# Reading a nanobody interface on a Streptomyces I36 protein

The surface this nanobody covers is a patch of strands and loops on a peptidase inhibitor family I36 protein from Streptomyces. It offers two valines and a methionine to pack against, along with a tyrosine, an asparagine and backbone groups that can form hydrogen bonds. Every structure and outcome here is a computer prediction, and none has been measured.

Target sequence: MKDKMIISKRAVQTAVAVACAVFGLAGPASASTAGANACTSGNSCASISGLTGHAAANNNGADCAYKNLCLYTGTNYTGTRYDLYSCKTYYLLKWYGNGSYVNNETANAVANYYDENGGYLHSDVPGMKSGQMDYSPVWSVRNC

Starting nanobody: EVQLVESGGGLVQAGGSLRLSCVASGINISNNLMAWYRQPPGNERDWVATIQRSRTNIADSVKGRFTVSRDNAKNTLYLQMNSLEPEDTATYYCWDANYDIWGQGTLVTVSS

Predicted starting complex, target first:
Amino acid sequence: MKDKMIISKRAVQTAVAVACAVFGLAGPASASTAGANACTSGNSCASISGLTGHAAANNNGADCAYKNLCLYTGTNYTGTRYDLYSCKTYYLLKWYGNGSYVNNETANAVANYYDENGGYLHSDVPGMKSGQMDYSPVWSVRNC
Amino acid sequence: EVQLVESGGGLVQAGGSLRLSCVASGINISNNLMAWYRQPPGNERDWVATIQRSRTNIADSVKGRFTVSRDNAKNTLYLQMNSLEPEDTATYYCWDANYDIWGQGTLVTVSS
């Protein structure tokens, strides 16, 4: 079936460059504040650059609104939910363990996951969800 | 012309099996991200299975009953459906994400 709905053009880059760096916090790439952070395993300190996390509703991912890719820091759709709406590359910070995801994007969208060197890892498509995903190799996700 | 053509649908009794085929022409589907979706009557389209390279993922509702595979020599994607239940009644579609093309769909009806 050919989908007549044109996937809305997600801005390839509307304001993404600034979000890649937590610039307002930094001295010189300095690990001074970040180096004091004891988070070295699991997802308790995980965030996605440029996004505000929301407490998961713990309802098996039903809180992931249509048109979003939702990444959860906890397994089984728990923890903090990040809502990835725009077509762009998002950078995962301190995701060292298992979490979960719901792909509730529009038809024909694809979420692509990449490692620290930009190497392709895997994809998910609209309708997919998993209560367990290992985020430790994942450095970025492009959902378009 | 580039197209995907599904076949193998039909009427089957509960507990039965069907194998759906999605034959590609005009493109090579080897290693592509491809998926099966289904649309039950009067309902939204649901994801069923995905294959990328040799890795597969199956929706929880059909895990253990359905499998997805690809024969690169025949340029064909398959969905093997076992232990069919009436709630599996739907039109089944294949999708090649790399080329963003859909097949026309094939109807599966599972009678109780």

Residues are numbered sequentially along each chain, without an antibody numbering scheme. Each mutant is made from the best design so far, the incumbent, and compared with it.

## The CDR2 edge and the valine patch

The binder's Arg55, in CDR2, only grazes the target's Leu121. Is the R55Q mutant predicted to bind more tightly than the starting design?

No, about as tightly, so the starting design remains the incumbent. Glutamine brushes the target's Tyr120, Leu121 and His122. Such a peripheral position seems to have little need of a positive charge.

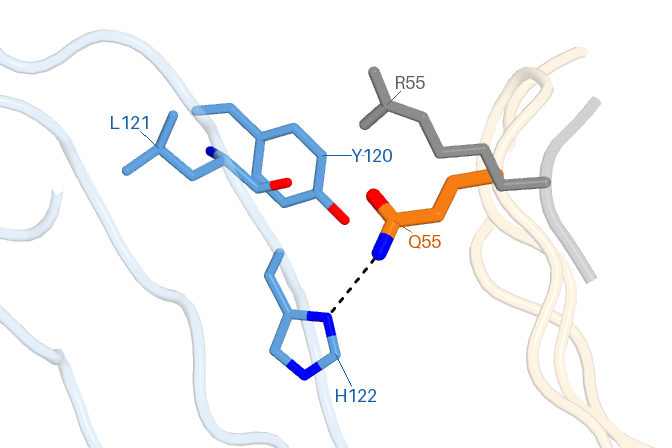
R55Q beside the target's Tyr120, Leu121 and His122, with the old side chain in gray, the new one in orange and target residues in blue. Here and below, any dashes link polar atoms that lie close in one sampled model; the discussion ignores those that don't recur across predictions.

The binder's Leu33, in CDR1, packs against the target's Val110 and Val125. Does predicted binding survive L33P intact when R55K, at the lightly touching Arg55, comes with it?

No, it weakens greatly, and the model cannot place this mutant with confidence. Proline shortens the hydrophobic side chain and constrains the backbone, whereas lysine keeps arginine's charge. That makes proline the likelier cause, though the paired changes cannot be separated.

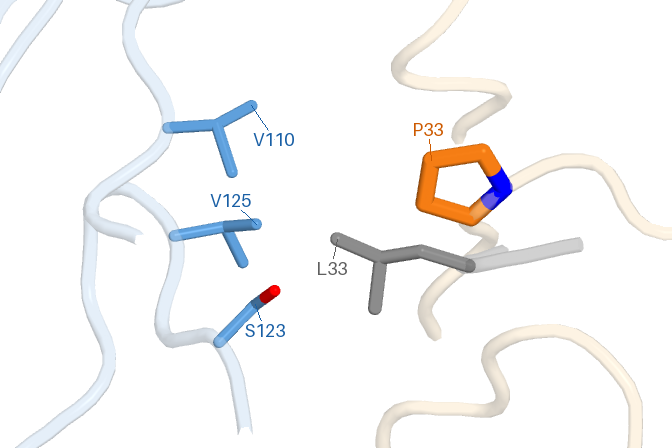
L33P with the target's Val110, Ser123 and Val125.

The binder's Trp95, in CDR3, rests against the target's Asn108, Val110 and Val125. Would W95Q be a step backward in predicted binding?

Yes, a large one, and no reliable pose emerges. Glutamine is smaller and polar, so it probably cannot replace the broad ring that covers the two valines.

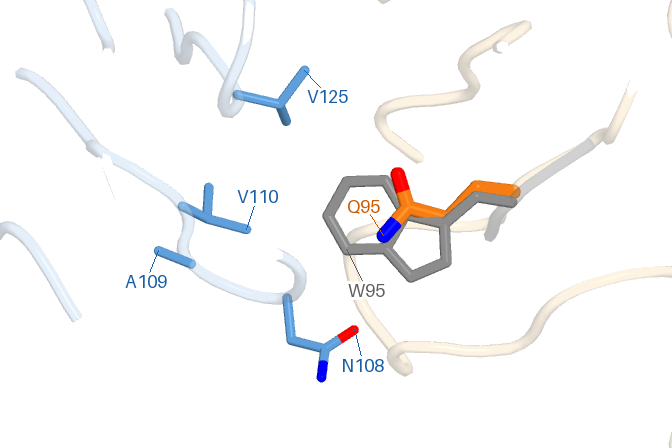
W95Q with the target's Asn108, Ala109, Val110 and Val125.

## Around the target's Tyr120 and Asn108

The binder's Gln52, in CDR2, hydrogen-bonds to the target's Tyr120, while Asp100, in CDR3, both hydrogen-bonds to the target's Asn108 and lies against it. Do Q52N and D100N together help or harm predicted binding?

They help, and this mutant becomes the incumbent. Asn52 keeps the bond to Tyr120, and Asn100 keeps the packing but loses its hydrogen bond. The contacts do not explain the gain, and neither change can be credited alone.

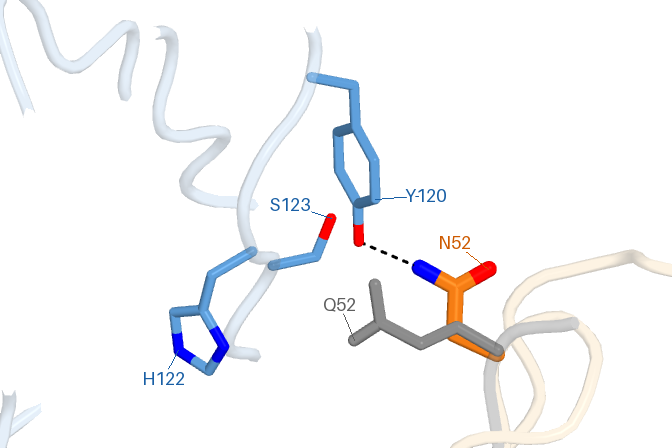
Q52N with the target's Tyr120, His122 and Ser123.

The binder's Tyr99, in CDR3, has no lasting contact with the target. Does Y99N give tighter modelled binding than the incumbent?

No, it is much the same, and the change is not kept. Asparagine makes no steady contact either, which suggests that this side chain contributes little to the interface.

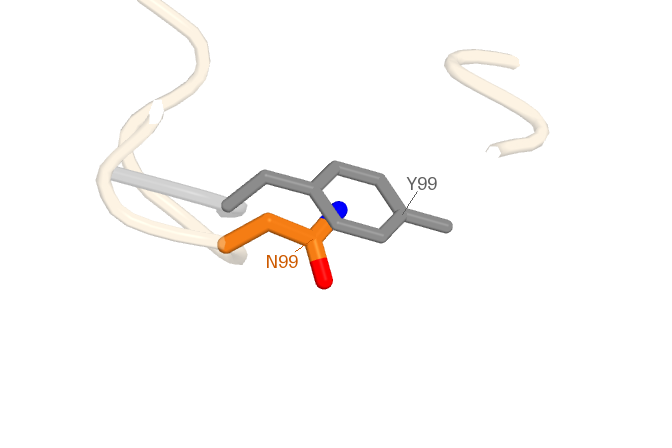
Y99N, with no target residue close enough to be drawn.

## The hydrophobic center

Does predicted binding come through L33S intact, with serine replacing the binder leucine that leans on the target's Val110 and Val125?

No, it falls sharply, leaving no trustworthy pose. This single change shows that position 33 matters in its own right. Serine and the earlier proline both lack leucine's reach, so lost hydrophobic packing is a plausible explanation for both results.

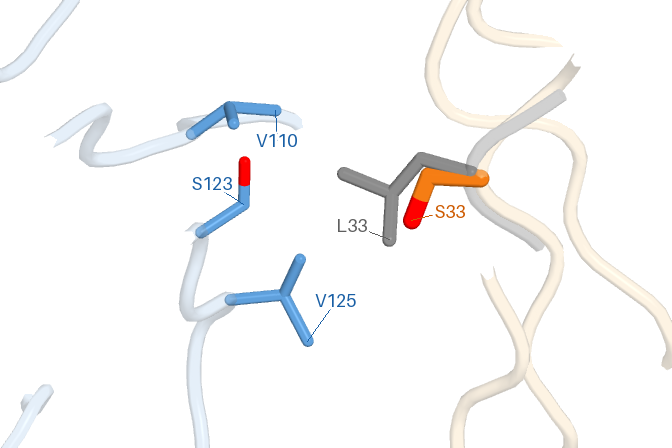
L33S, laid onto the earlier design's pose, with the target's Val110, Ser123 and Val125.

In the incumbent, which now carries Asn52 and Asn100, the binder's Trp95 packs against the target's Asn108 and Val125. Would W95Q set predicted binding back in this setting?

Yes, it worsens, though less severely than before. Gln95 makes only glancing contact with Asn108 and none with Val125. The binder's Asn100 gains a hydrogen bond to Asn108, but that apparently cannot make up for the missing ring.

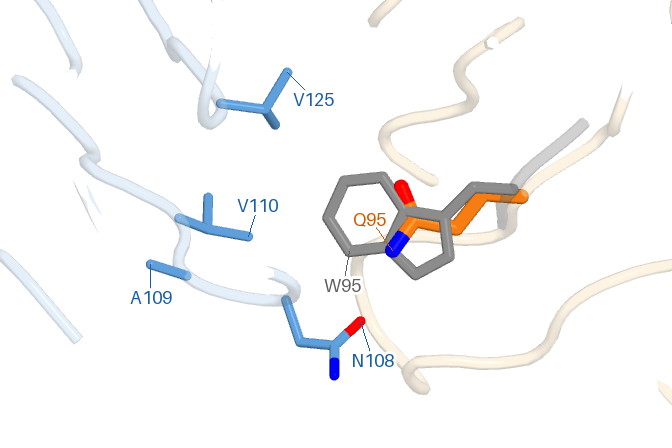
W95Q with the target's Asn108, Ala109, Val110 and Val125.

The binder's Thr50, in CDR2, sits against the target's Met128. Does T50I help or harm binding in the model?

It harms it greatly. Yet isoleucine touches more of the target, reaching Ser123 and Val125 as well as Met128. The binder's Trp47 also gains a hydrogen bond to the target's Gly127 backbone, and its Asn52 and Arg53 pack against Tyr120. These contacts do not account for the loss. The extra bulk may disturb the fit, or threonine's hydroxyl may matter.

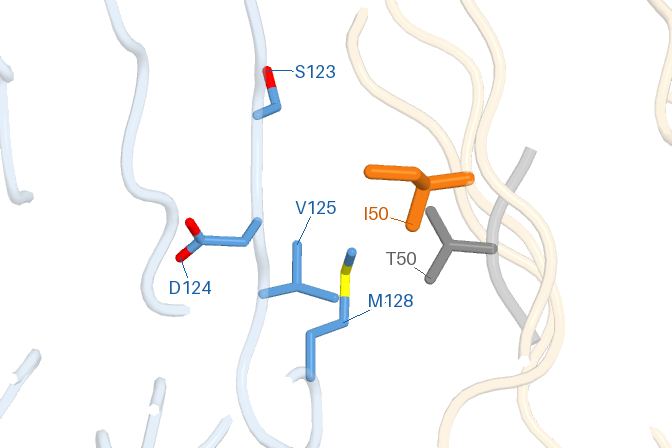
T50I with the target's Ser123, Asp124, Val125 and Met128.

## The rim, from Tyr120 to Met128 and Asn108

The binder's Asn52 hydrogen-bonds to the target's Tyr120. Is the N52S mutant expected to bind more tightly than the incumbent?

No, about equally, so asparagine stays. The shorter serine only skims Tyr120, while the binder's Leu33 picks up contact with the target's Ser123. Either asparagine's hydrogen bond is worth little, or the new packing offsets its loss.

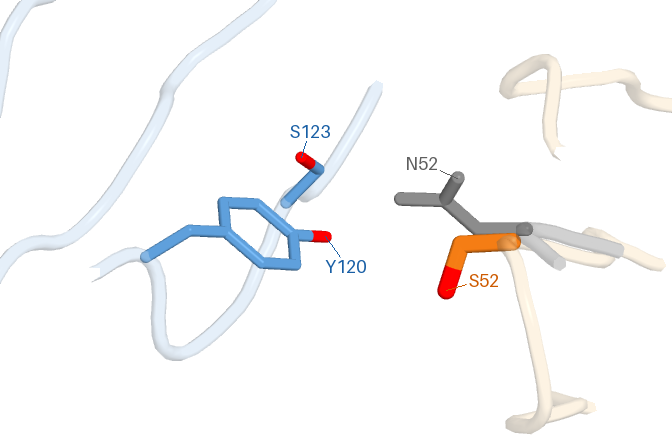
N52S with the target's Tyr120 and Ser123.

The binder's Asn57, in CDR2, packs against the target's Met128, and its Asn100 against the target's Asn108. Does computed binding survive N57S and N100Y together?

Yes, it is intact but no better, and neither change is carried forward. Ser57 nearly loses Met128, Tyr100 still lies against Asn108, and the binder's Trp95 gains a hydrogen bond to Asn108. Both changes could be neutral, or a loss at one site could cancel a gain at the other.

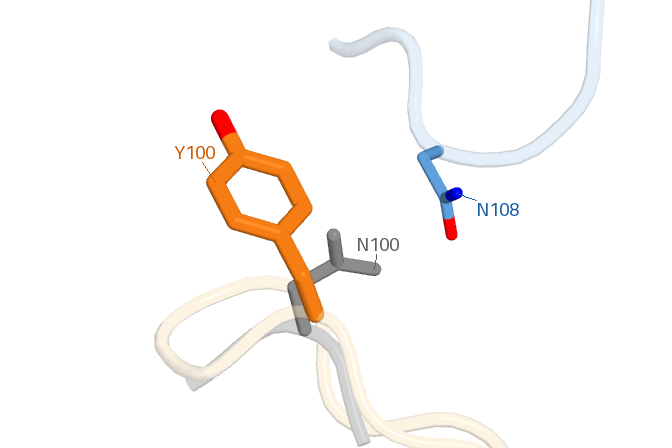
N100Y with the target's Asn108.

Would N52D, which puts a negative charge on the binder residue hydrogen-bonded to the target's Tyr120, be a step backward for predicted binding?

No, it is a step forward, and the mutant takes over as incumbent. Asp52 keeps the bond, although the binder's Arg55 loses one that it had formed with the target's Leu121 backbone. Aspartate is nearly the same shape as asparagine, and its carboxylate may be a better acceptor for the tyrosine hydroxyl. That would also fit serine's result, if the neutral amide's bond is worth little.

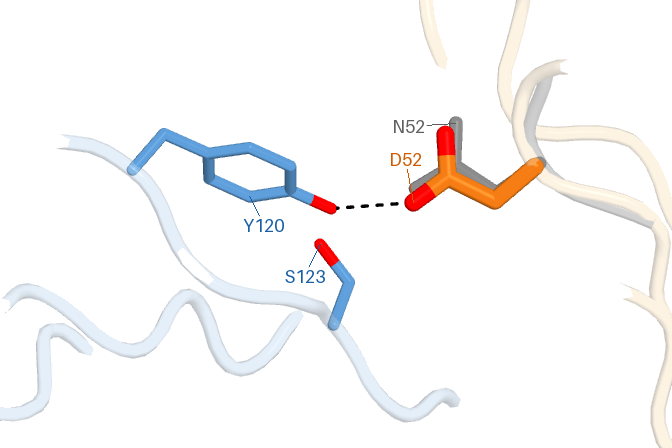
N52D with the target's Tyr120 and Ser123.

## The aromatic contacts and the CDR2 loop

The binder's Asp52 bonds to the target's Tyr120, and its Trp95 covers the target's Asn108, Val110 and Val125. Does combining D52P with W95Y help or harm predicted binding?

It does severe harm, and the model settles on no dependable pose. Proline has no side-chain group to bond with Tyr120 and may distort CDR2, while tyrosine offers a smaller ring than tryptophan. Either could be responsible, so whether tyrosine alone would serve at position 95 remains open.

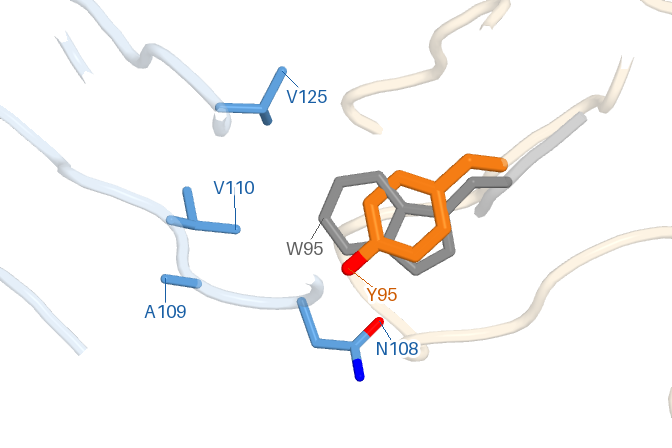
W95Y with the target's Asn108, Ala109, Val110 and Val125.

The binder's Asn57 lies against the target's Met128. Is the N57Y mutant predicted to bind more tightly than the incumbent?

Yes, more tightly, and it becomes the new incumbent. Tyr57 has the same partner, but an aromatic face probably suits methionine's sulfur and nonpolar carbons better than a small amide does. Serine's faint contact here fits that reading, though its effect was never isolated.

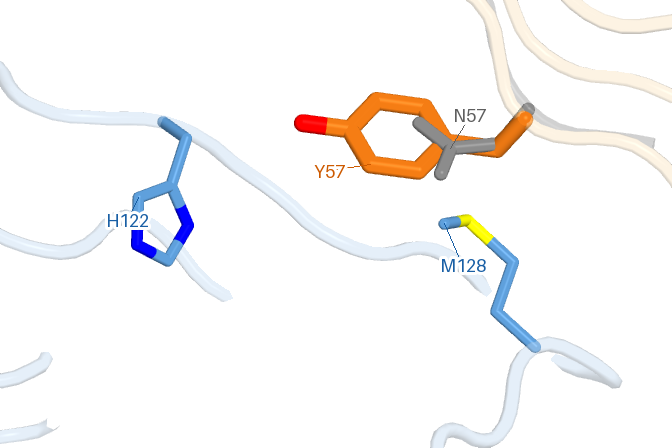
N57Y with the target's His122 and Met128.

In this incumbent, the binder's Arg55 again hydrogen-bonds to the backbone of the target's Leu121. Does predicted binding hold up under R55N?

Yes, it is essentially unchanged, and arginine stays. Asparagine gives up the bond and only brushes the target's Leu121 and His122. Together with the glutamine result, this suggests that a bond which comes and goes at the edge adds little.

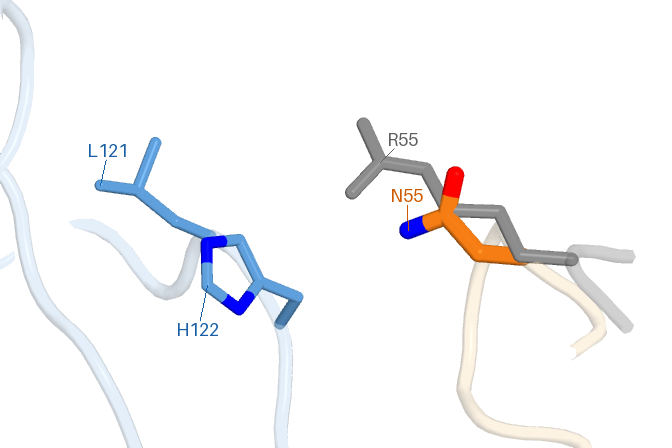
R55N with the target's Leu121 and His122.

The binder's Arg55 holds that backbone bond, and its Trp95 presses on the target's Asn108 and Val125. Would R55V with W95D be a step backward in the model?

Yes, predicted binding is far worse, with no credible pose. Aspartate would put a small, charged group where a large ring met Val125. The earlier single changes make position 95 the stronger suspect, but valine at 55 is not tested alone.

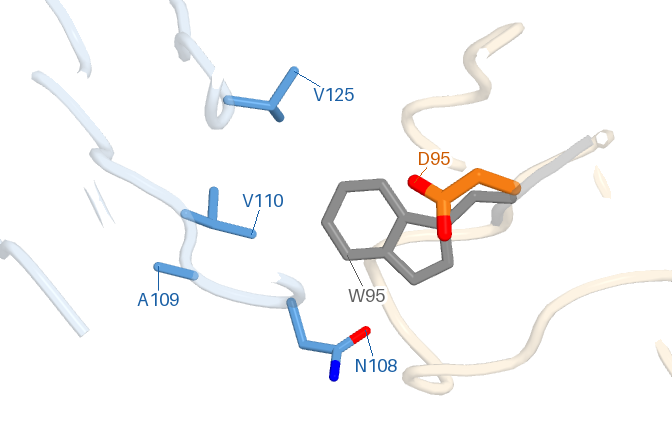
W95D, laid onto the earlier design's pose, with the target's Asn108, Ala109, Val110 and Val125.

## What this surface asks of a binder

The best design overall carries Q52D, reached by way of asparagine, along with N57Y and D100N. It is predicted to bind far better than the starting nanobody, and its interface is modelled with confidence.

Final nanobody: EVQLVESGGGLVQAGGSLRLSCVASGINISNNLMAWYRQPPGNERDWVATIDRSRTYIADSVKGRFTVSRDNAKNTLYLQMNSLEPEDTATYYCWDANYNIWGQGTLVTVSS

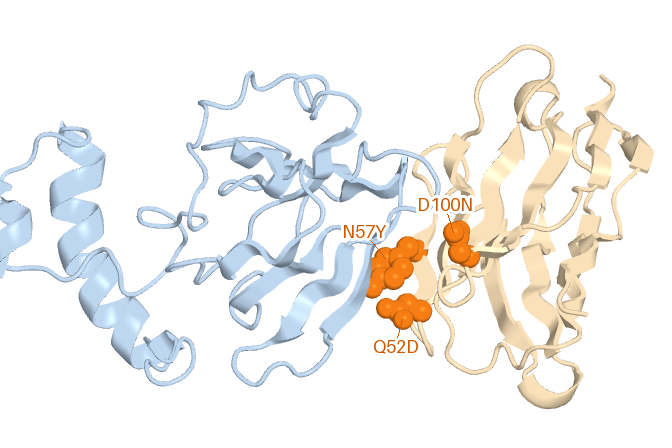
The whole final complex, with the target in pale blue, the binder in pale orange and the side chains that differ from the start as orange spheres.

The predictions favor a hydrophobic center, with the binder's Leu33 against the target's Val110, Ser123 and Val125, and its Trp95 against Val125 and Asn108. Around this, they favor aspartate at binder position 52 to bond with the target's Tyr120, and both an aromatic ring at 57 and the small threonine at 50 against the target's Met128. Asn100 packs on the target's Asn108, though its separate benefit is unknown.

The binder's framework also contributes: Tyr37 bonds to the target's Pro126 backbone, Trp47 packs against Gly127 and Met128, and Trp102 bonds to Asn108. These three are never changed, so their importance is untested. Binder positions 55 and 99 tolerate the neutral amides tried there.

The predictions argue against smaller polar residues at binder positions 33 and 95 and against isoleucine at 50, despite its added contacts. They also suggest caution with proline at 33 or 52, each seen only alongside another change.